Side-chain swaps in a minibinder against an NTF2 family protein

A phenylalanine on one of the target's helices, surrounded by binder side chains, is the most distinctive residue of this site. The target is a nuclear transport factor 2 family protein from Nocardiaceae, and the binder is a helical protein of 80 residues.

Target: MKSKRLSSEDMPGLEVRIRDIENRQRIVDLRSGFHHHLNSQDWHELAGLFSVSGVLDYGDFGFAQGRGEIYEYYSALIGKIVEFMPGASHAVLKNVPTAHKIELSADGSSAIGSCYFQEMVRFDDNNFVHLSMGRFFDKYVLVGDQWVFDSIELEHYWVVPKNEGWTADW

Starting binder: SEEEEAERFEEMARRVAEFIRKDENGELTEADEEEVEELYEDLKEFAAKLSPSNFGMFIALLKLGFRLSDFMELVKRRRR

Predicted complex (target, then binder):
């Protein structure tokens, strides 16, 4: 029998540090997964990233609570956008996040975060594209062994025709 | 003109706000609900005639359309 060198009781600080690193990576994966599902229009998978009582609060762009309502919100999103674009019959939306910041709770069971995003919506095949920017503000919770969104809030800064550039103040 | 578009938008926004206020006060009628459906069609027709250069109005219309659509679904669910 080899002599005992280390035990989990001898290094409690190391275990907490590893837990926190792993939790941060899983939250990064969760946020990235949201954009993956959004950009692939996988609305069922996107809604599954939320807790059962999760909240989507996009202010003037809508509100949903629970996975069912979040699914309904996103499944209707492109249709609503197209309804108000003259002459458009369909659109493609791509949303890309940057500058993801995460603050874990002391006990590692919850977190808050934010990111910036850029979003492009192309209408039909005429190459007319809207470019927009804003931020997501997230609350995350650990449920079992899975990190999920407890809420997402939207702060929408501006949207412009891509070919005209950024003309709004922000 | 953008001035005429803004005036038309403000009129429609006031109508939306009035329907929501009526509902909150228990004053919404079946006739009002029919007018809400007509208002949604009016918003879409206004959007179709919008000057391409009035991009800010497009965004305002989109927000108003989301608000009215959510309201219409709320009202429909209560009648079932």
């Amino acid at each position: 029998m080899k002599s005992k060198r280390l035990s989990s009781e001898d290094m409690p600080g190391l275990e907490v540090r590893i837990r926190d690193i792993e939790n941060r990576q899983r939250i990064v994966d969760l946020r990235s997964g949201f954009h993956h599902h959004l950009n692939s229009q996988d609305w069922h998978e996107l809604a599954g990233l939320f807790s059962v009582s999760g909240v989507l609060d996009y202010g003037d762009f809508g509100f949903a609570q629970g996975r069912g309502e979040i699914y309904e919100y996103y499944s209707a999103l492109i249709g609503k956008i197209v309804e108000f674009m003259p002459g458009a019959s369909h659109a493609v939306l791509k949303n890309v996040p940057t500058a993801h910041k995460i603050e874990l709770s002391a006990d590692g069971s919850s977190a808050i975060g934010s990111c910036y995003f850029q979003e492009m919506v192309r209408f039909d095949d005429n190459n007319f594209v809207h470019l927009s920017m804003g931020r997501f503000f997230d609350k995350y919770v650990l449920v079992g062994d899975q990190w999920v969104f407890d809420s997402i809030e939207l702060e929408h800064y501006w949207v412009v025709p891509k070919n005209e550039g950024w003309t709004a103040d922000w | 003109s953008e001035e005429e578009e803004a005036e038309r938008f403000e009129e429609m926004a006031r109508r939306v706000a009035e329907f929501i206020r009526k509902d909150e006060n228990g004053e919404l009628t079946e006739a009002d609900e029919e007018e809400v459906e007509e208002l949604y069609e009016d918003l879409k027709e206004f959007a179709a005639k919008l000057s391409p250069s009035n991009f800010g109005m497009f965004i305002a219309l989109l927000k108003l359309g989301f608000r009215l659509s959510d309201f219409m679904e709320l009202v429909k669910r209560r009648r079932r």

That phenylalanine is F84. Binder residues Y40, L43, K44 and A47 meet it from helix 2, and F58 and L62 from helix 3. The rest of helix 3 extends the interface, with F55 against the target's strands and F66 against its F61, Y73, L77 and K80. All structures, and all verdicts on binding, are computed rather than measured. Each step modifies the working design, the best so far, and is compared with it.

1. Swapping A47V in helix 2 and F58L in helix 3 reduces predicted binding. Both original residues touch the target's F84, and F58 also reaches M85 and H130. The variant cannot be placed reliably on the target, so its contacts are unknown. Branched valine may crowd F84, but the two effects cannot be separated.

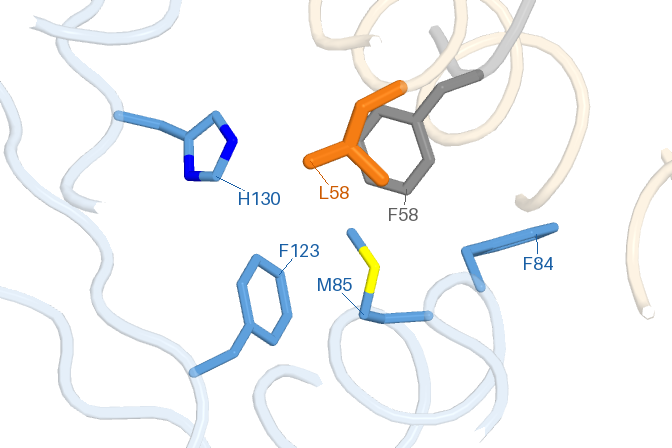
F58L near target F84, M85, F123 and H130, with the old side chain gray, the new one orange and target residues blue. Here and below, any dashes link polar atoms that lie close in one sampled model; only those that persist from model to model count as bonds in the text.

2. With K44E in helix 2 and L62G and S69Q in helix 3, the design ranks worse. K44 forms a salt bridge with the target's E83, L62 lies against F61, I81 and F84, and S69 grazes K80. No dependable complex emerges. Like charges at E83 and a cavity left by glycine are both plausible costs.

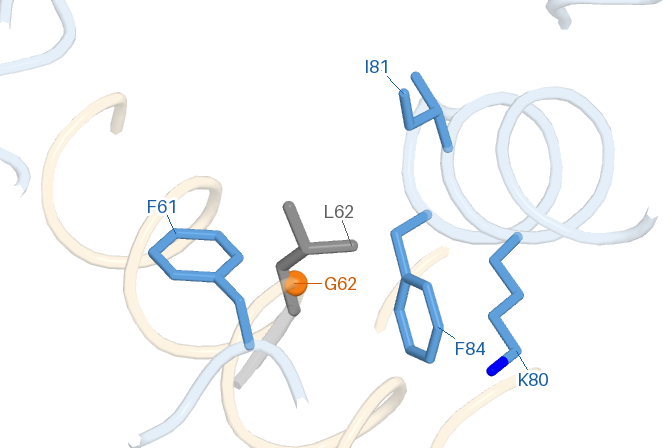
L62G with target F61, K80, I81 and F84.

3. The helix 2 swaps A47F and A48F make the design less likely to bind, by the model. The alanines sit against the target's F84 and at the edge of P86, respectively. Two rings may be too bulky here, although the variant's placement is too uncertain to show a clash.

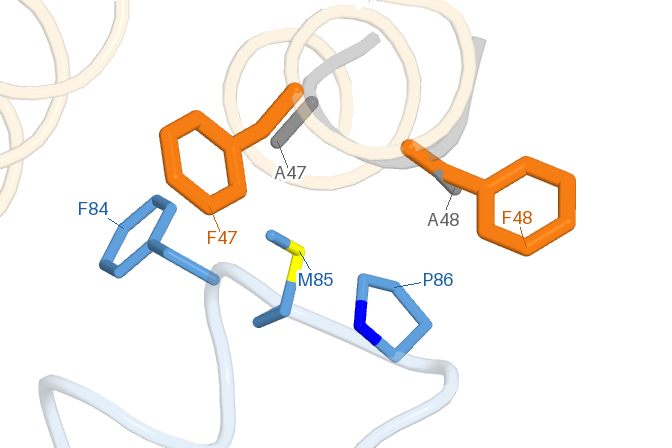
A47F and A48F with target F84, M85 and P86.

4. L62F and D70Q, both in helix 3, leave predicted binding about unchanged. F62 retains leucine's contacts with the target's F61, I81 and F84 and adds K80. Q70 hydrogen-bonds to the backbone of target F63, which D70 only brushes. The added contacts bring no net gain, and the swaps are not kept.

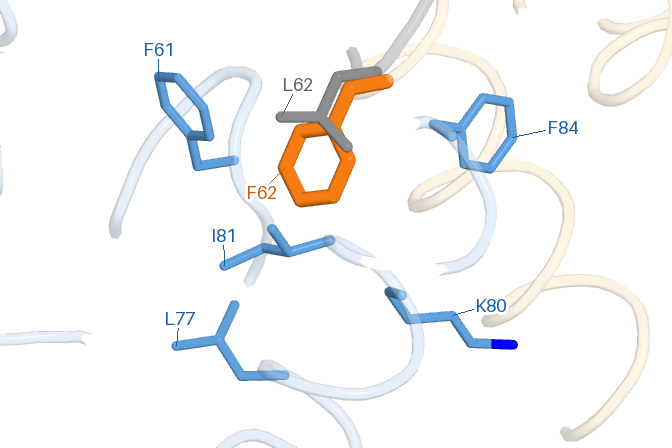
L62F among target F61, L77, K80, I81 and F84.

5. A47S, alone in helix 2, sends computed binding up. Serine preserves alanine's contact with the target's F84 and adds a hydrogen bond to that residue's backbone. The hydroxyl probably helps by supplying a polar partner with little extra bulk. S47 enters the working design.

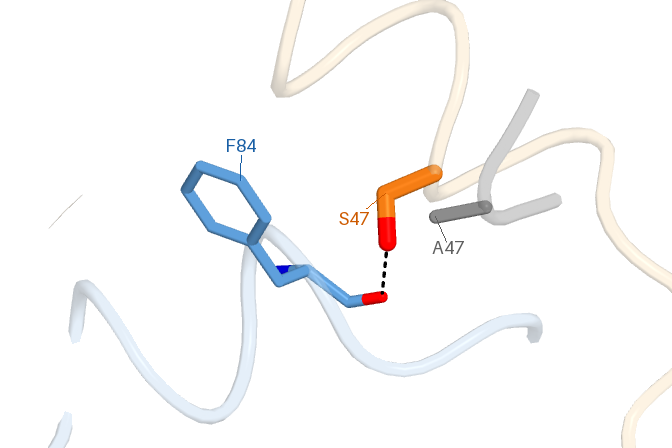
A47S beside target F84.

6. After K44P in helix 2 and L74I in helix 3, the design ranks far worse, and its position on the target is unresolved. Proline removes the salt bridge to the target's E83 and, lacking a backbone NH, may distort the helix that faces F84. Binder L74 has no persistent target contact, though its swap could also contribute.

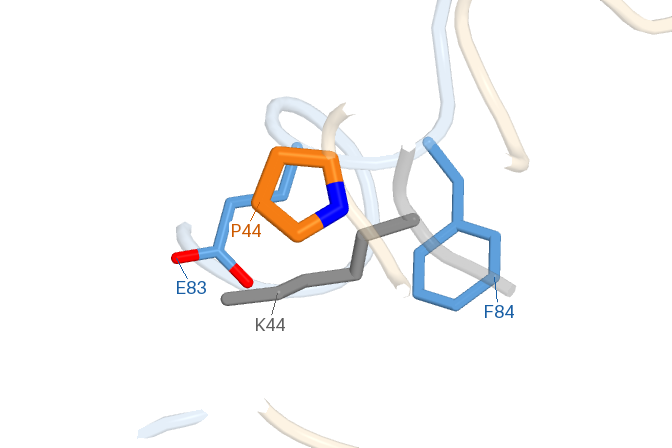
K44P, overlaid on the earlier design's pose, with target E83 and F84.

7. The single swap L62I in helix 3 lowers computed binding. Leucine here rests on the target's I81 and F84, whereas the variant finds no reliable fit. The two side chains are equal in size, which points to shape. Isoleucine branches next to the backbone, unlike leucine or the phenylalanine tolerated in step 4.

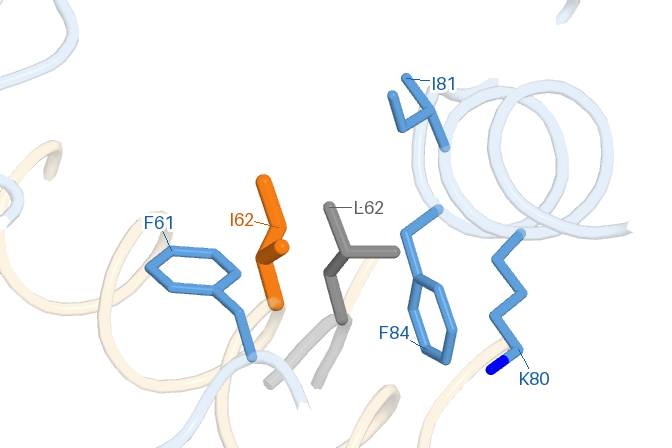
L62I with target F61, K80, I81 and F84.

8. With L50D, in the loop between helices 2 and 3, predicted binding is greatly reduced. L50 only skims the target's P86, too little to explain the loss of a well-defined complex. A charge replacing this hydrophobic residue may instead unsettle the binder's own fold.

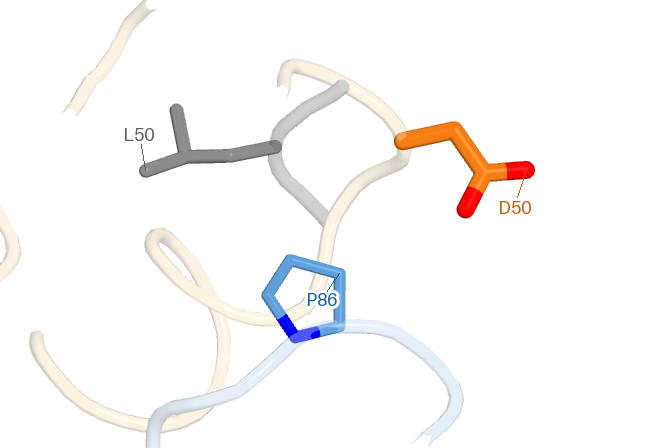
L50D, overlaid on the earlier design's pose, near target P86.

9. Combining L43Q and S47A in helix 2 with P52L in the loop makes the design much less likely to bind, by the model. L43 covers part of the target's F84, S47 bonds to its backbone, and P52 just reaches P86. No trustworthy arrangement results. Undoing step 5 probably costs something, and polar glutamine may suit the F84 ring poorly.

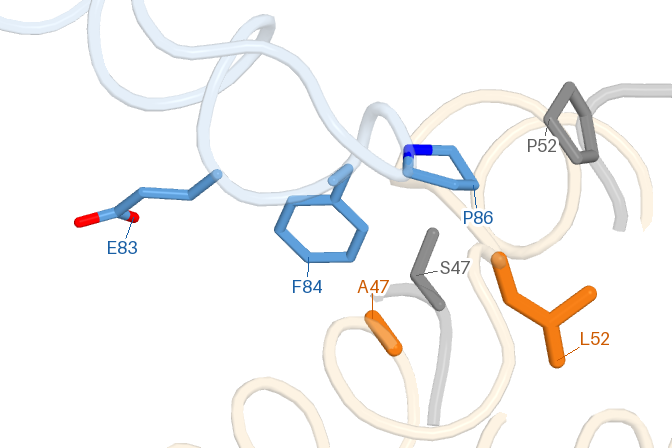
S47A and P52L, overlaid on the earlier design's pose, with target E83, F84 and P86.

10. The loop swap L50Y, with K63M in helix 3, ranks far worse and leaves the binding mode uncertain. K63 lies on the target's D60 and F61 and forms a salt bridge with D60, which neutral methionine cannot do. Tyrosine may also fit the loop poorly, so the loss cannot be assigned to charge alone.

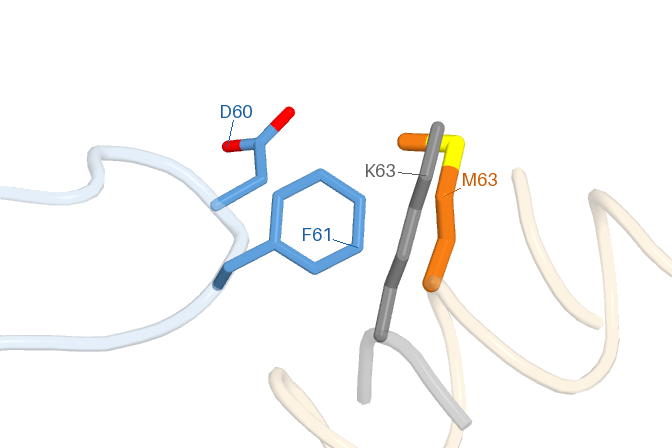
K63M with target D60 and F61.

11. Three helix 3 swaps, F55A, S69Q and D70F, bring computed binding down. F55 spans the target's H130, V159, V160 and P161. In the working design, S69 now hydrogen-bonds to K80 and D70 to the backbone of F63. The variant's contacts cannot be established, but alanine is too short to cover that patch, and a phenylalanine side chain cannot replace the aspartate's bond.

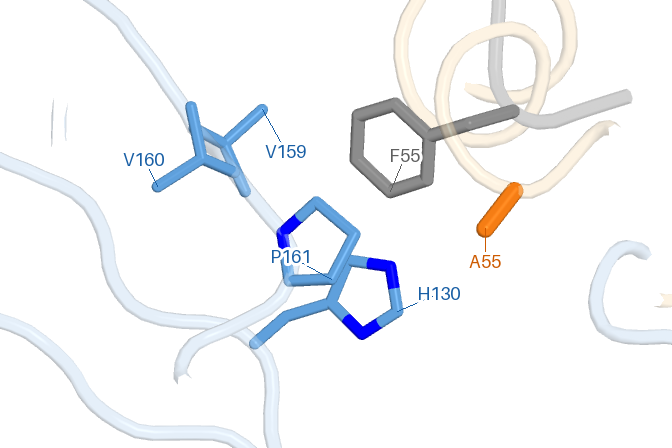
F55A with target H130, V159, V160 and P161.

12. With F58I and I59L in helix 3, predicted binding is greatly improved. Position 58 gives up the target's F84, M85 and H130 and touches P86 instead. L59 keeps the contact with V159 and gains F61. Removing a bulky ring may let the helix seat better while leucine reaches across the strands, but neither swap is tested alone. Both are carried forward.

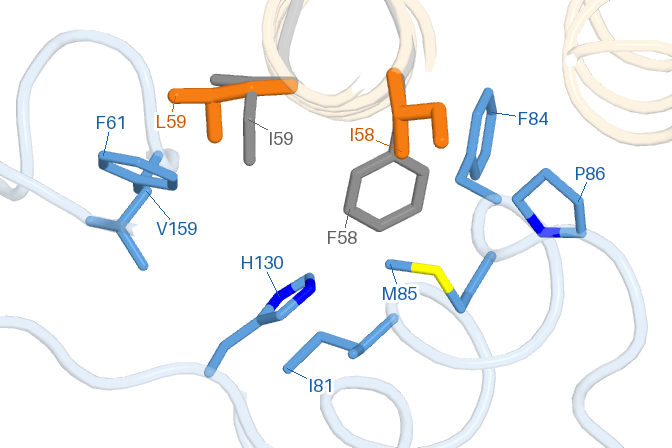
F58I and I59L with target F61, F84, M85, P86, H130 and V159.

13. F55L, L62Y and K63L, all in helix 3, leave the design ranking far worse, without a credible docked structure. The swaps shrink the side chain on the target's H130 and V159 to P161, put a hydroxyl near nonpolar I81 and F84, and remove the salt bridge to D60. Any of these could be responsible.

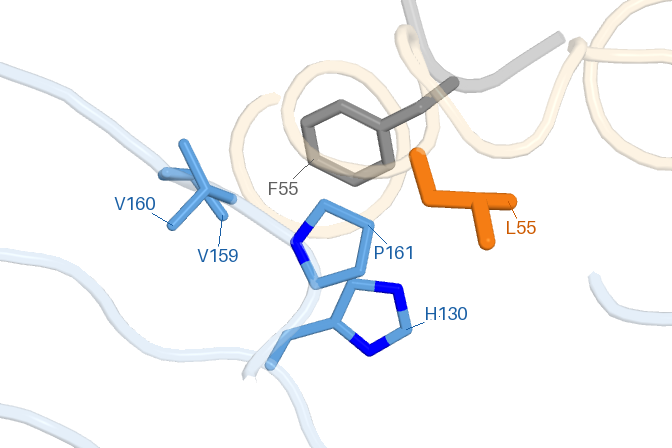
F55L with target H130, V159, V160 and P161.

14. When A48N in helix 2, P52L in the loop and S69D in helix 3 are combined, computed binding goes down sharply. Beforehand, A48 grazes the target's P86, P52 rests on it, and S69 hydrogen-bonds to K80. The variant has no settled placement. Aspartate could in principle pair with K80, so the contacts do not explain the result.

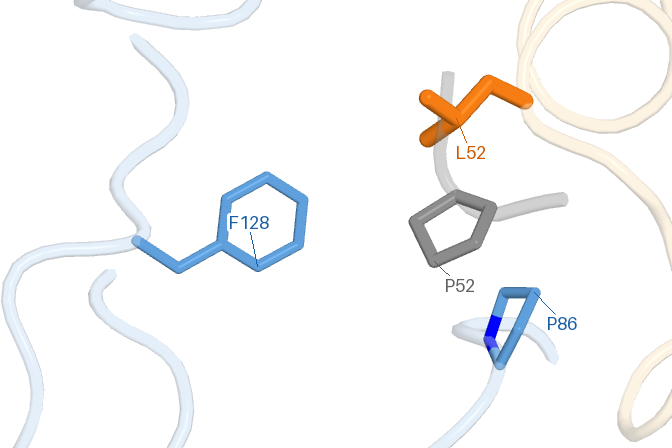
P52L, overlaid on the earlier design's pose, with target P86 and F128.

15. K44V and A48N in helix 2, together with P52L in the loop, make the design more likely to bind, by the model. V44 loses the salt bridge but stays against the target's E83 and F84. N48 hydrogen-bonds to the E83 backbone, and binder Y40 regains a hydrogen bond to E83 seen in the starting design. L52 extends the loop's reach from P86 to M85 and F128. These gains may outweigh the lost charge pair, and all three swaps join the working design. Since A48N and P52L also appear in step 14, the difference lies with S69D, K44V or both.

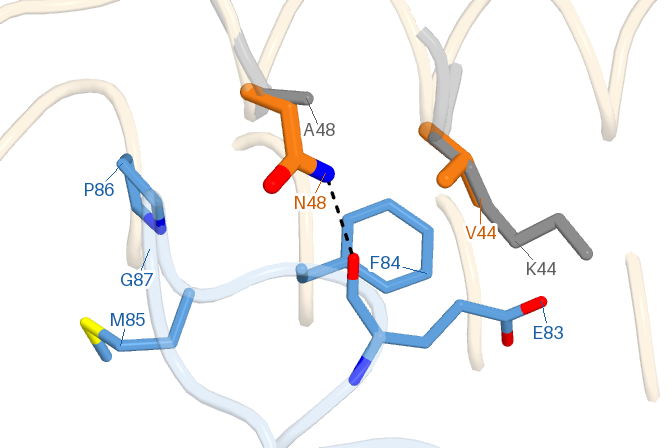
K44V and A48N with target E83, F84, M85, P86 and G87.

16. For R67K and E73L in helix 3, predicted binding is greatly reduced and the complex is poorly defined. Neither original residue holds a lasting contact with the target, so the interface offers no explanation. Lost polar interactions within the binder are one possibility.

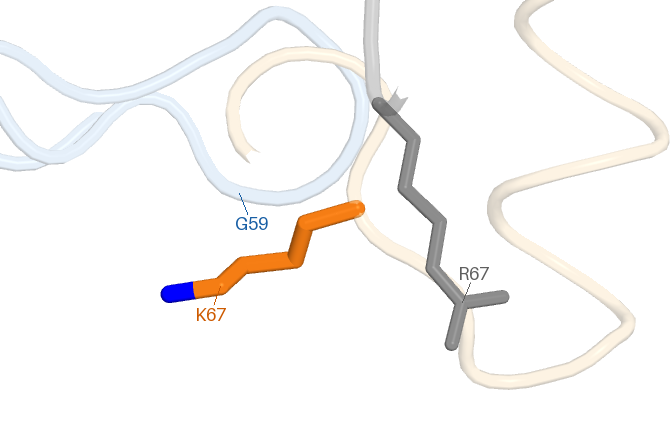
R67K, overlaid on the earlier design's pose, near target G59.

17. Swapping L43A in helix 2 and R77K in helix 3 ranks far worse, with no reliable orientation on the target. L43 presses on the target's F84, while R77 only brushes E69 and E72. Alanine may leave a gap beside the ring, consistent with step 9, although neither step isolates position 43.

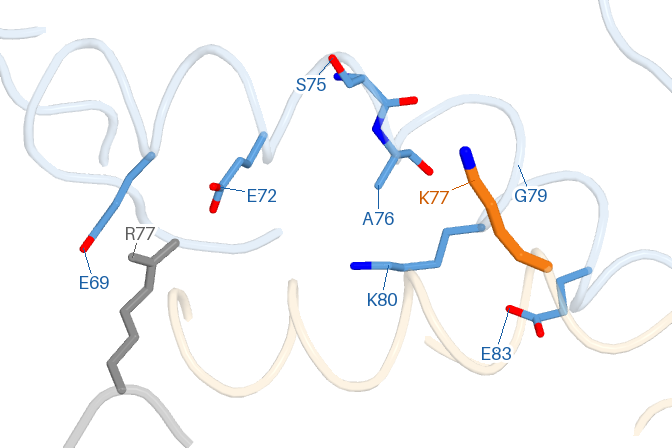
R77K, overlaid on the earlier design's pose, with target E69, E72, K80 and E83.

18. E35A, alone in helix 2, sends computed binding steeply down, and the model no longer places the binder with confidence. E35 has no regular partner on the target, so the contacts leave this loss unexplained.

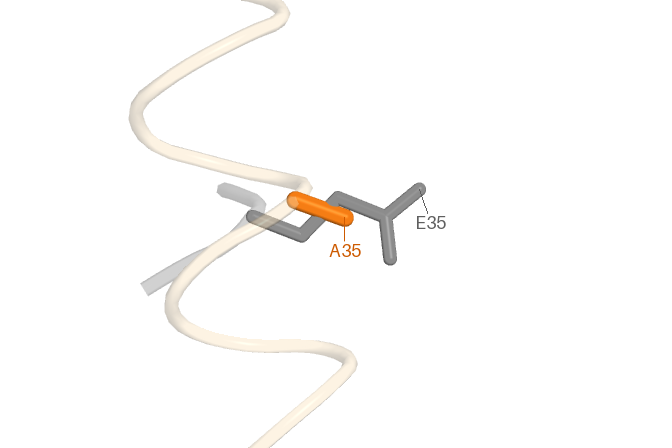
E35A, with no target residue close enough to be drawn.

The best design overall is that of step 15, carrying K44V, S47 from A47S, A48N, P52L, F58I and I59L. It ranks far better than the start, and its interface is predicted with confidence.

Final binder: SEEEEAERFEEMARRVAEFIRKDENGELTEADEEEVEELYEDLVEFSNKLSLSNFGMILALLKLGFRLSDFMELVKRRRR

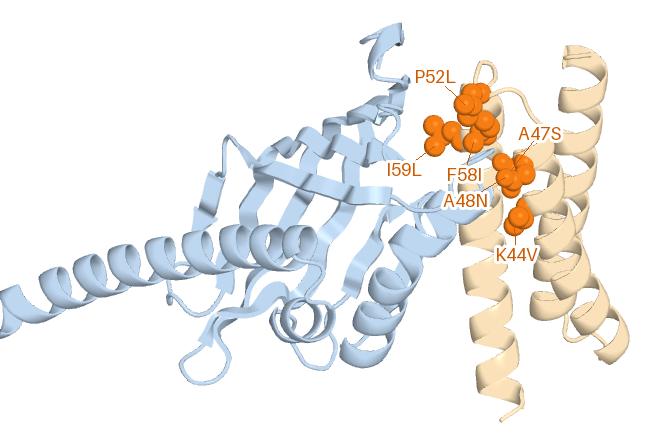
The final complex, with the target pale blue, the binder pale orange and side chains that differ from the start as orange spheres.

The predictions favor a binder that surrounds the target's F84 with aliphatic side chains, here L43, V44, L61 and L62, and offers hydrogen bonds beside them. Serine at binder position 47 bonds to the F84 backbone and is the only gain traced to a single swap, while N48 and Y40 engage E83. The favored design covers the target's M85 and P86 with L52 and I58, its strands with F55 and L59, and the patch around Y73 and L77 with F66. At the margins, binder K63, S69 and D70 pair with target D60, K80 and the F63 backbone.

The predictions disfavor isoleucine at binder position 62, aspartate at 50 and alanine at 35. Evidence from combined swaps also cautions against larger hydrophobic residues at 47, proline in helix 2, smaller or polar residues at 43, smaller ones at 55, and loss of the positive charge at 63.